The target is a GxxExxY protein from Chloroflexota: MTNPLKKVYLPVDYEVEKIGKIVLDAAYKVHTALGPGLLESAYQTAVKHVIEKGGTLAETEVKLPIMFDGLKIESAFRLDMLVAKCVIVEFKAVETMHLIYETQMITYLRLSGLRLGYLINFNVRHLKDGIQRIVV

The starting antibody Fv, with VH and VL each numbered sequentially: VH: EVQLVQSGAEVKKPGSSVKVSCKASGGTFSSSAYSWVRQAPGQGLEWMGVIEPFLDKTDYAQKFQGRVTITADESTSTAYMELSSLRSEDTAVYYCARAAGILVTTPILYWGQGTLVTVSS VL: NFMLTQPHSVSESPGKTVTISCTRSSGSKLSGPIQWYQQRPGSAPTTVIYRDTQRLSGVPDRFSGSIDSSSNSASLTISGLKTEDEADYYCQSVNISTFEWVFGGGTKLTVL

Modelled complex:
């Protein structure tokens, strides 16, 4: 029943979760086909192809500006992929995931006003071990 | 605190154009998308289009494509909507609306007070 | 494009609870989260609920939003009805394929 110690979490929007599943399915398909050991850009290109072949928009290399003291800095951040204008995806092909990558994703979500992101390291034997879901 | 203040009511003749302004205060102007919505007398809300100022991207509802132009001036924190070739059925209150984030897919949190545009001969 | 269908009107007595439905047309493409707007006569809309369930700051906690995925619908619930709640209520979402906004037709709430 109701647990008085239960943390109150805001769930990700129901329909945005469906877009997240499209991302993950594409990532699994690409990892199965290509395996680990390629450059990050290869996985990004392949995942974009799979997502768009399925009829969903996948924009890559999306620039985000910042404002500092009245100055607009046009290329302060760059998203690897923005899916359906709803889900951010960051691609890695590294031996060890760095904690800064999560911090960067949180920043991207807050700047864009989005809630769901996936940080995916393709340099793993089983892709599930390389997926990090980030919600703000 | 976030506020959207729109320009005043206008009376226009058929065939002319109108340009409505929407000045945003609070927060960073380019951190939000801005949509325009109109409401004819006794009718519901009708989306006209959006500007995403960071991306300098605009999108228009198909019904208004070719007649509406949405722009933004970051230096004055102001979004604009211009509707051309006015007809009597364009008589409506025009609202601007400010999104939570930079993309049209983020929710609208704040509305301007509305601008009545009356089109009559 | 998909449609958001609302009842044309609902009514209920002061102190009672009313629920306004917002049903997405069947076979619809993916959509964004649901917002709810209140519009009193002669006034601009104001956001009551965003992201399906979140109250905007300053909105009384007697207003709540919910989603019923099994019926492809959202609901706005107003408990402890007051005469000041008499207004038009609109639901809204975004078509994720076209990125156009979709409004419901609006529901006139009368507090008897």

Every structure and effect described here is a computed prediction, and none has been checked in the laboratory.

## VH Glu52 to tyrosine

We begin in CDR-H2 with VH glutamate 52 to tyrosine, which is predicted to diminish binding sharply. The glutamate forms a salt bridge with target Lys85. A bulky, neutral ring cannot supply that charge, which may be why the mutant has no reliable binding pose. We keep the starting design.

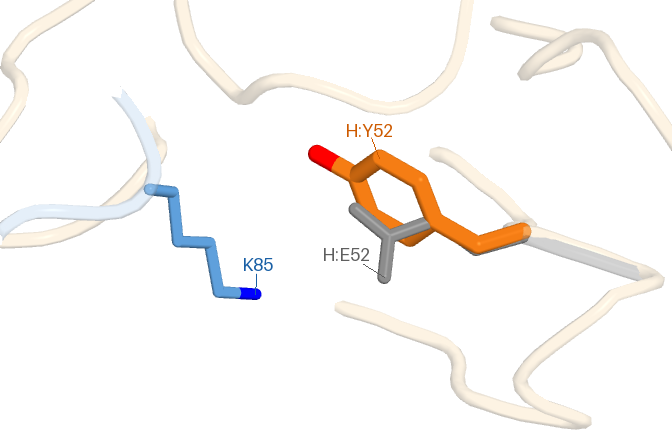
VH glutamate 52 to tyrosine, overlaid on the earlier pose, with the old side chain gray, the new one orange and target Lys85 blue. Each close-up shows one of several predicted models, with close polar atoms joined by dashes; a bond that most other predictions lack is treated as absent in the text.

## VH Ile102 to proline

In CDR-H3, VH isoleucine 102 to proline has a strongly negative predicted effect. The isoleucine rests against target Ser112, and their backbones share a hydrogen bond. Proline lacks an amide hydrogen and constrains the loop, so it plausibly disrupts this pairing. No convincing complex emerges, and isoleucine stays.

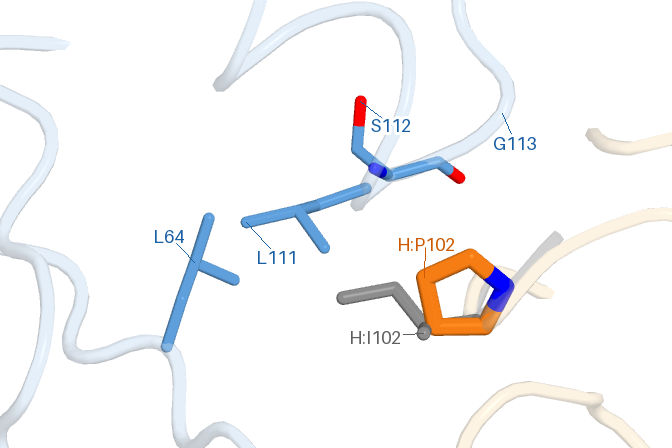
VH isoleucine 102 to proline, overlaid on the earlier pose near target Leu64 and Ser112.

## VL Phe99 to valine

VL phenylalanine 99 to valine, in CDR-L3, is predicted to destabilize the complex severely. The ring lies against target Leu57, Ala84 and Lys85. Valine is probably too short to cover that surface, and the mutant's placement becomes uncertain.

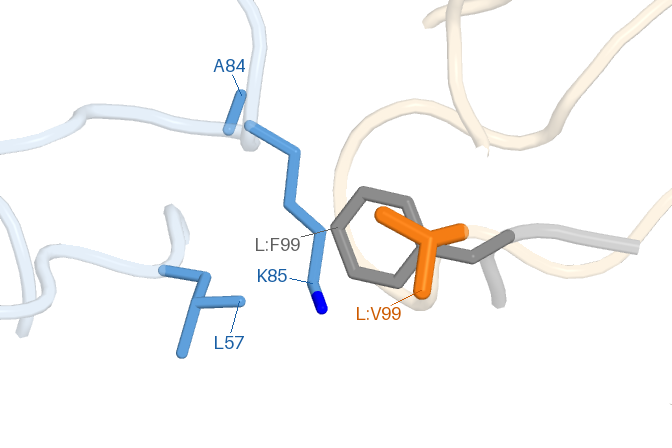
VL phenylalanine 99 to valine, with target Leu57, Ala84 and Lys85.

## VH Thr105 to phenylalanine

Back in CDR-H3, the predicted effect of VH threonine 105 to phenylalanine is strongly negative. Threonine fits against target Lys85 and Cys86 and hydrogen-bonds to the Lys85 backbone. Phenylalanine removes the hydroxyl and adds bulk, and either could explain why it yields no dependable pose.

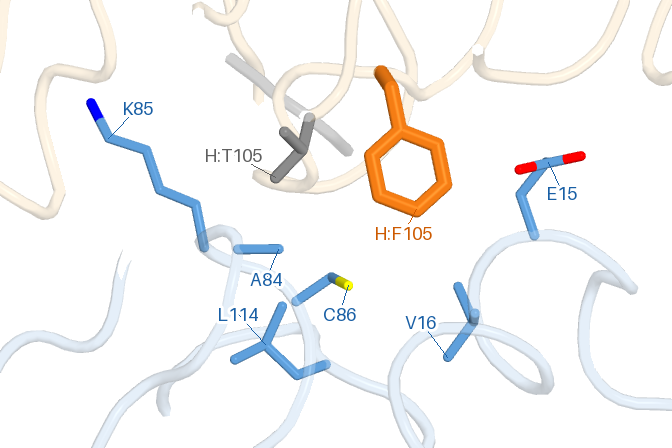
VH threonine 105 to phenylalanine, near target Val16, Lys85, Cys86 and Leu114.

## VH Lys57 to glutamate

VH lysine 57 to glutamate, in CDR-H2, is predicted to diminish binding greatly. The lysine sits near target Lys85, so you might expect reversing its charge to help. Yet the mutant cannot be placed with confidence, and the contacts do not tell us why.

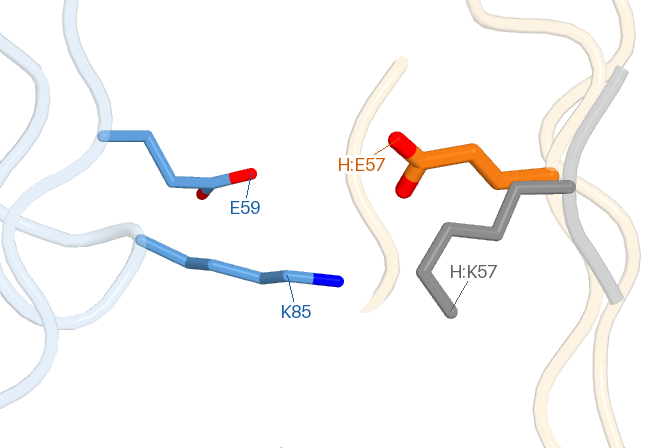
VH lysine 57 to glutamate, overlaid on the earlier pose beside target Glu59 and Lys85.

## VH Leu55 to tyrosine

In the same loop, VH leucine 55 to tyrosine leaves predicted binding essentially unchanged. Leucine only grazes target Lys63, whereas tyrosine hydrogen-bonds to its backbone and leans on target Val62. Among other shifts, however, VH Ile102 loses its hold on target Ser112. Gains and losses may cancel, and the start remains the best design so far.

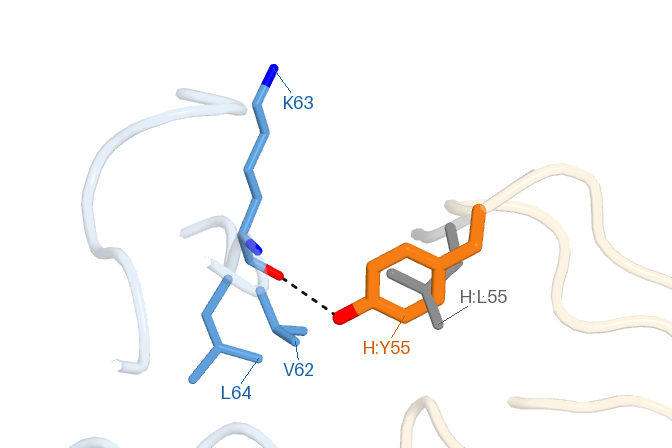
VH leucine 55 to tyrosine, with target Val62, Lys63 and Leu64.

## VL Ile96 to leucine

VL isoleucine 96 to leucine, in CDR-L3, is predicted to boost binding greatly. The side chain still touches target Ile19 but trades target Ala84 for Cys86. Moving the branch point may improve the fit to this nonpolar patch, even though VL Arg24 loses a salt bridge to target Glu15. We carry this mutation forward.

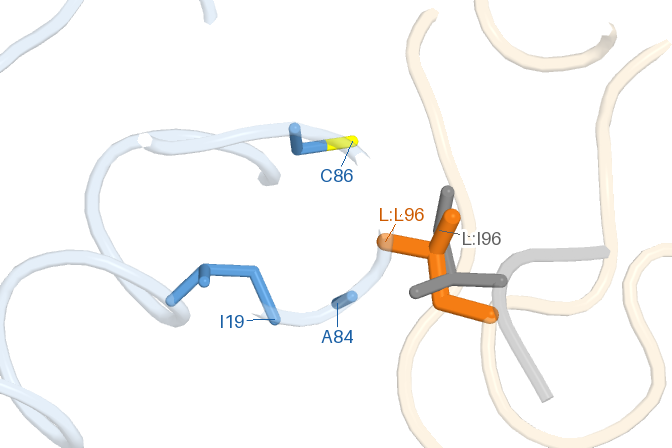
VL isoleucine 96 to leucine, with target Ile19, Ala84 and Cys86.

## VH Glu52 to glutamine

On that background, VH glutamate 52 to glutamine has a strongly negative predicted effect. Glutamine keeps roughly the same shape but cannot form the salt bridge to target Lys85, and no reliable pose appears. Taken with the tyrosine mutant, this suggests that the charge itself matters.

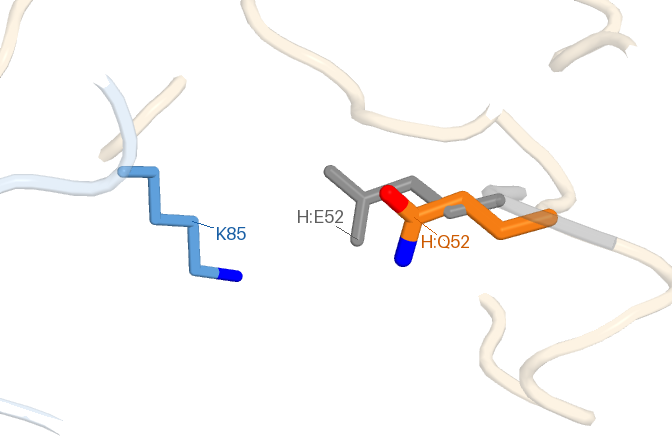
VH glutamate 52 to glutamine, beside target Lys85.

## VH Phe54 to asparagine

In CDR-H2, VH phenylalanine 54 to asparagine is predicted to destabilize the complex. In the best design so far, the ring contacts target Leu64, Pro65 and Leu111. Asparagine retains only Pro65, adding a hydrogen bond to its backbone, which apparently does not repay the lost nonpolar contact.

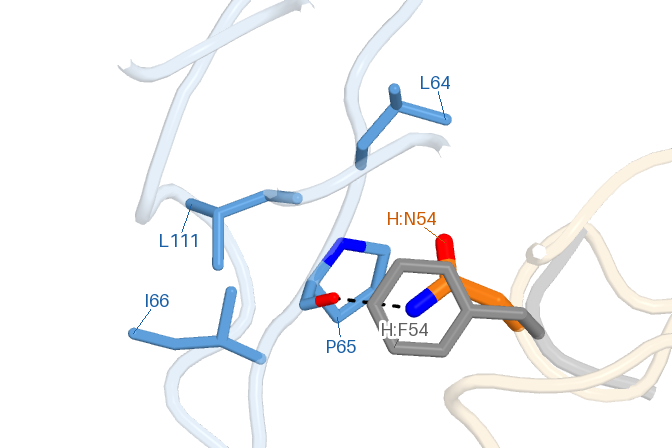
VH phenylalanine 54 to asparagine, with target Leu64, Pro65, Ile66 and Leu111.

## VH Leu103 to phenylalanine

For VH leucine 103 to phenylalanine, in CDR-H3, the predicted effect is positive. Both side chains meet target Leu82 and Leu114, but the ring touches target Ser112 in place of Lys85. It probably fills the space by the leucines more completely. VL Ile67 also gains contact with target Tyr14. We keep this mutation.

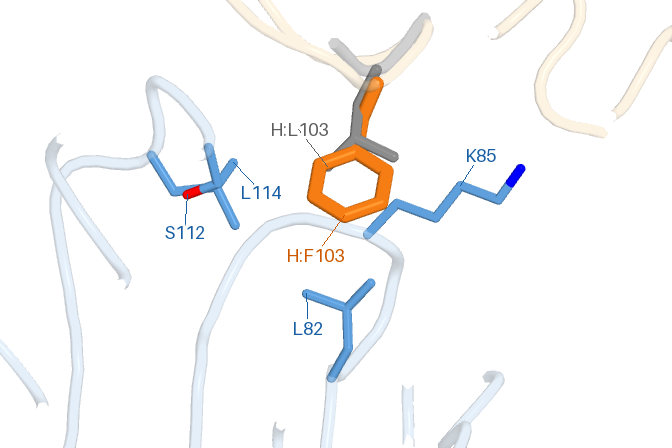
VH leucine 103 to phenylalanine, with target Leu82, Lys85, Ser112 and Leu114.

## VL Pro33 to leucine

VL proline 33 to leucine, in CDR-L1, is predicted to diminish binding sharply. Either residue sits against target Asp13 and Val16. Elsewhere, though, VH Thr105 loses contact with target Cys86, and VL Arg51 with target Asp13. Proline's rigidity may help position the surrounding loops.

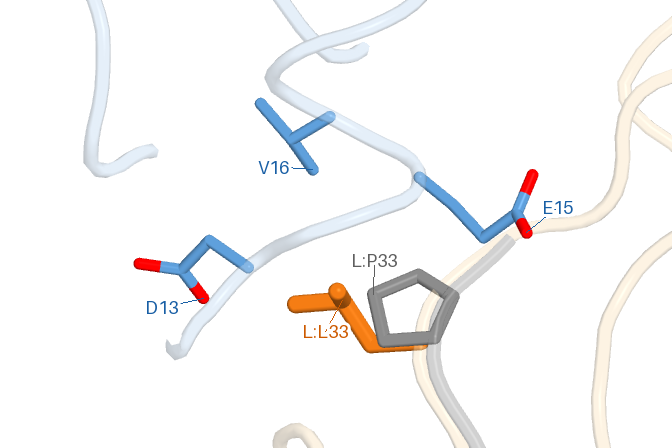
VL proline 33 to leucine, with target Asp13, Glu15 and Val16.

## VH Thr105 to aspartate

Changing VH threonine 105 to aspartate is predicted to destabilize the complex severely. Threonine's fit against target Lys85 and Cys86 gives way to an uncertain pose. Aspartate is similar in size, but its charge is costly to bury. Alongside the phenylalanine mutant, this points to a site suited to a small, neutral hydrogen-bond donor.

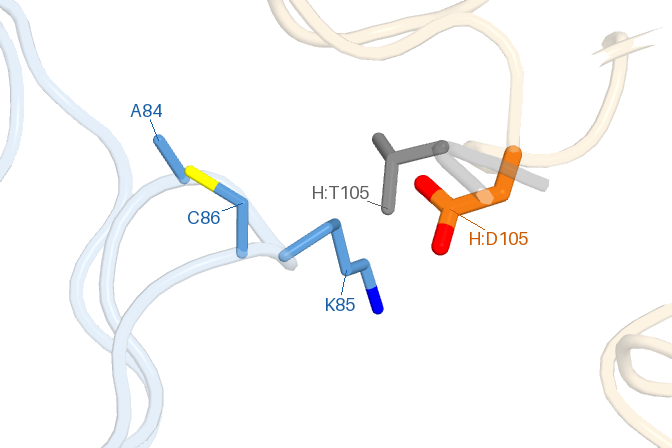
VH threonine 105 to aspartate, with target Ala84, Lys85 and Cys86.

## VL Pro33 to lysine

With VL proline 33 to lysine, the predicted effect is strongly negative. Lysine could in principle pair with target Asp13, which the proline touches, but no credible complex is modelled. As with leucine, losing proline's compact, rigid ring seems the likely problem.

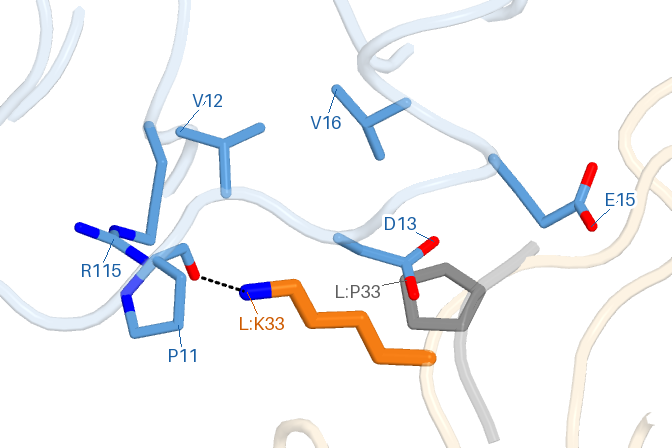
VL proline 33 to lysine, near target Asp13, Glu15, Val16 and Arg115.

## VL Gly32 to leucine

Next door, VL glycine 32 to leucine is predicted to diminish binding. Glycine just brushes target Glu15, and leucine only skims that residue and target Cys86. VL Arg24 regains its salt bridge, but VL Arg51 loses its hydrogen bond to the backbone of target Gly113. The added bulk may shift the loops for little return.

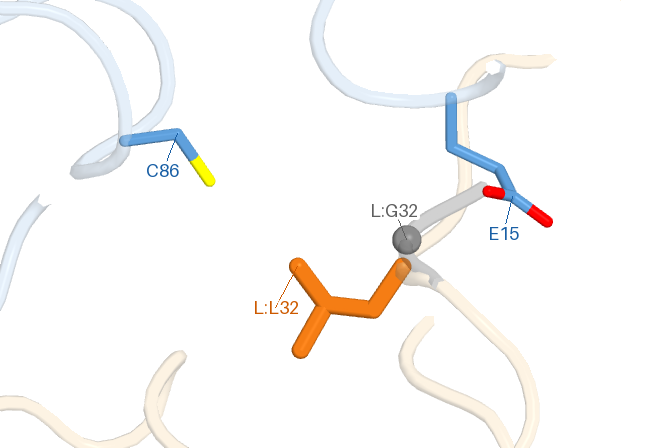
VL glycine 32 to leucine, with target Glu15 and Cys86.

## VH Phe54 to leucine

VH phenylalanine 54 to leucine is predicted to stabilize the complex. Where the ring touches target Leu64 and Pro65, leucine lies along target Pro65, Ile66 and Met67, and its backbone hydrogen-bonds to target Lys72. Unlike asparagine, it stays nonpolar, and its smaller size may let the loop settle more snugly. This becomes the best design so far.

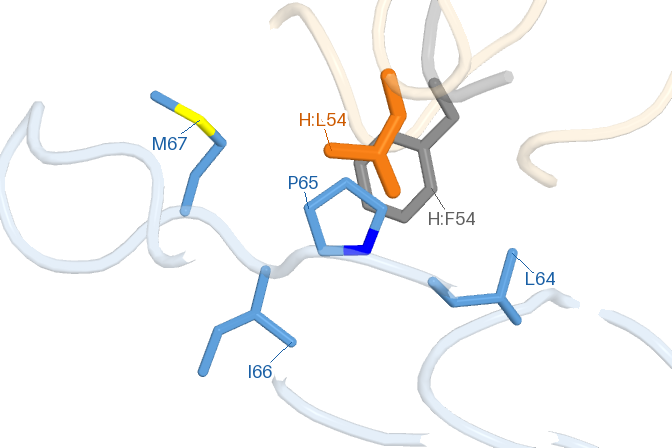
VH phenylalanine 54 to leucine, with target Leu64, Pro65, Ile66 and Met67.

## VL Gly32 to aspartate

For VL glycine 32 to aspartate, the predicted effect is large and negative. Aspartate scarcely reaches target Glu15 and Cys86. Meanwhile, VL Asp52 loses its hydrogen bond to the backbone of target Tyr14 and ends up near target Asp13. Both replacements suggest that glycine suits this loop, and an acid probably adds repulsion from this acidic stretch of the target.

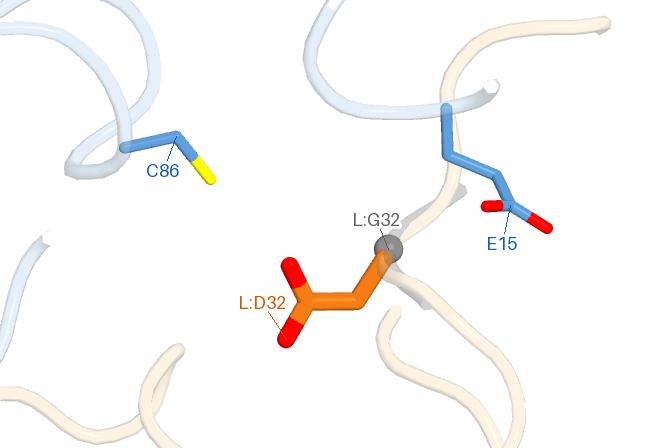
VL glycine 32 to aspartate, with target Glu15 and Cys86.

## VL Leu30 to phenylalanine

Also in CDR-L1, VL leucine 30 to phenylalanine is predicted to diminish binding. The ring keeps leucine's contact with target Ile19 and reaches target Ile22. But VL Leu96 lets go of target Ala84, and VL Asp52 approaches the like-charged target Asp13, so the local gain may come at its neighbours' expense. Leucine stays.

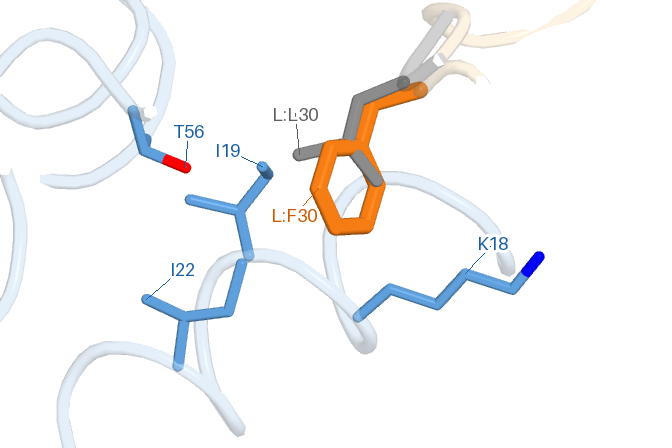
VL leucine 30 to phenylalanine, with target Lys18, Ile19, Ile22 and Thr56.

## What the predictions favor

The best design overall combines VL isoleucine 96 to leucine, VH leucine 103 to phenylalanine and VH phenylalanine 54 to leucine. Its interface is confidently modelled, and it is predicted to bind far better than the start.

Here is its sequence: VH: EVQLVQSGAEVKKPGSSVKVSCKASGGTFSSSAYSWVRQAPGQGLEWMGVIEPLLDKTDYAQKFQGRVTITADESTSTAYMELSSLRSEDTAVYYCARAAGIFVTTPILYWGQGTLVTVSS VL: NFMLTQPHSVSESPGKTVTISCTRSSGSKLSGPIQWYQQRPGSAPTTVIYRDTQRLSGVPDRFSGSIDSSSNSASLTISGLKTEDEADYYCQSVNLSTFEWVFGGGTKLTVL

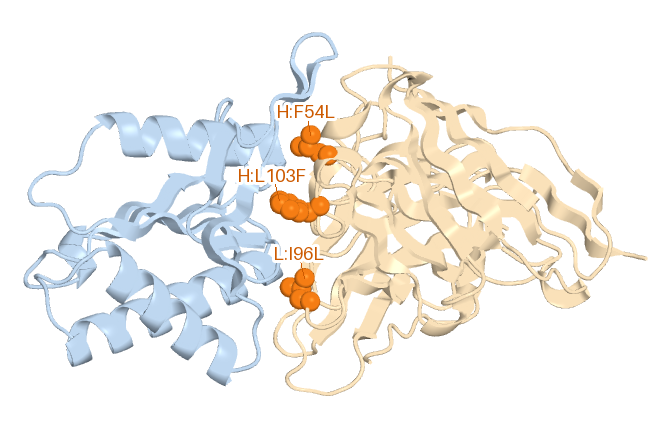
The whole final complex, with the target pale blue, the binder pale orange and the mutated side chains as orange spheres.

So what does this target want? The predictions favor nonpolar side chains matched in shape to each patch. Leucine suits VH 54, along target Pro65 to Met67, and VL 96, against target Ile19, Ala84 and Cys86. Phenylalanine suits VH 103, by target Leu82 and Leu114, and VL 99, over target Leu57, Ala84 and Lys85.

They also favor keeping the hydrogen bonds that VH Ile102 and VH Thr105 make with the target backbone at Ser112 and Lys85. Glutamate is preferred at VH 52, although its salt bridge is absent from the final model, and lysine is preferred to glutamate at VH 57.

They argue against proline at VH 102, bulk or negative charge at VH 105, a small polar residue at VH 54 and a shorter side chain at VL 99. In CDR-L1, they favor keeping VL Leu30, Gly32 and Pro33, where every larger replacement tried is predicted to diminish binding.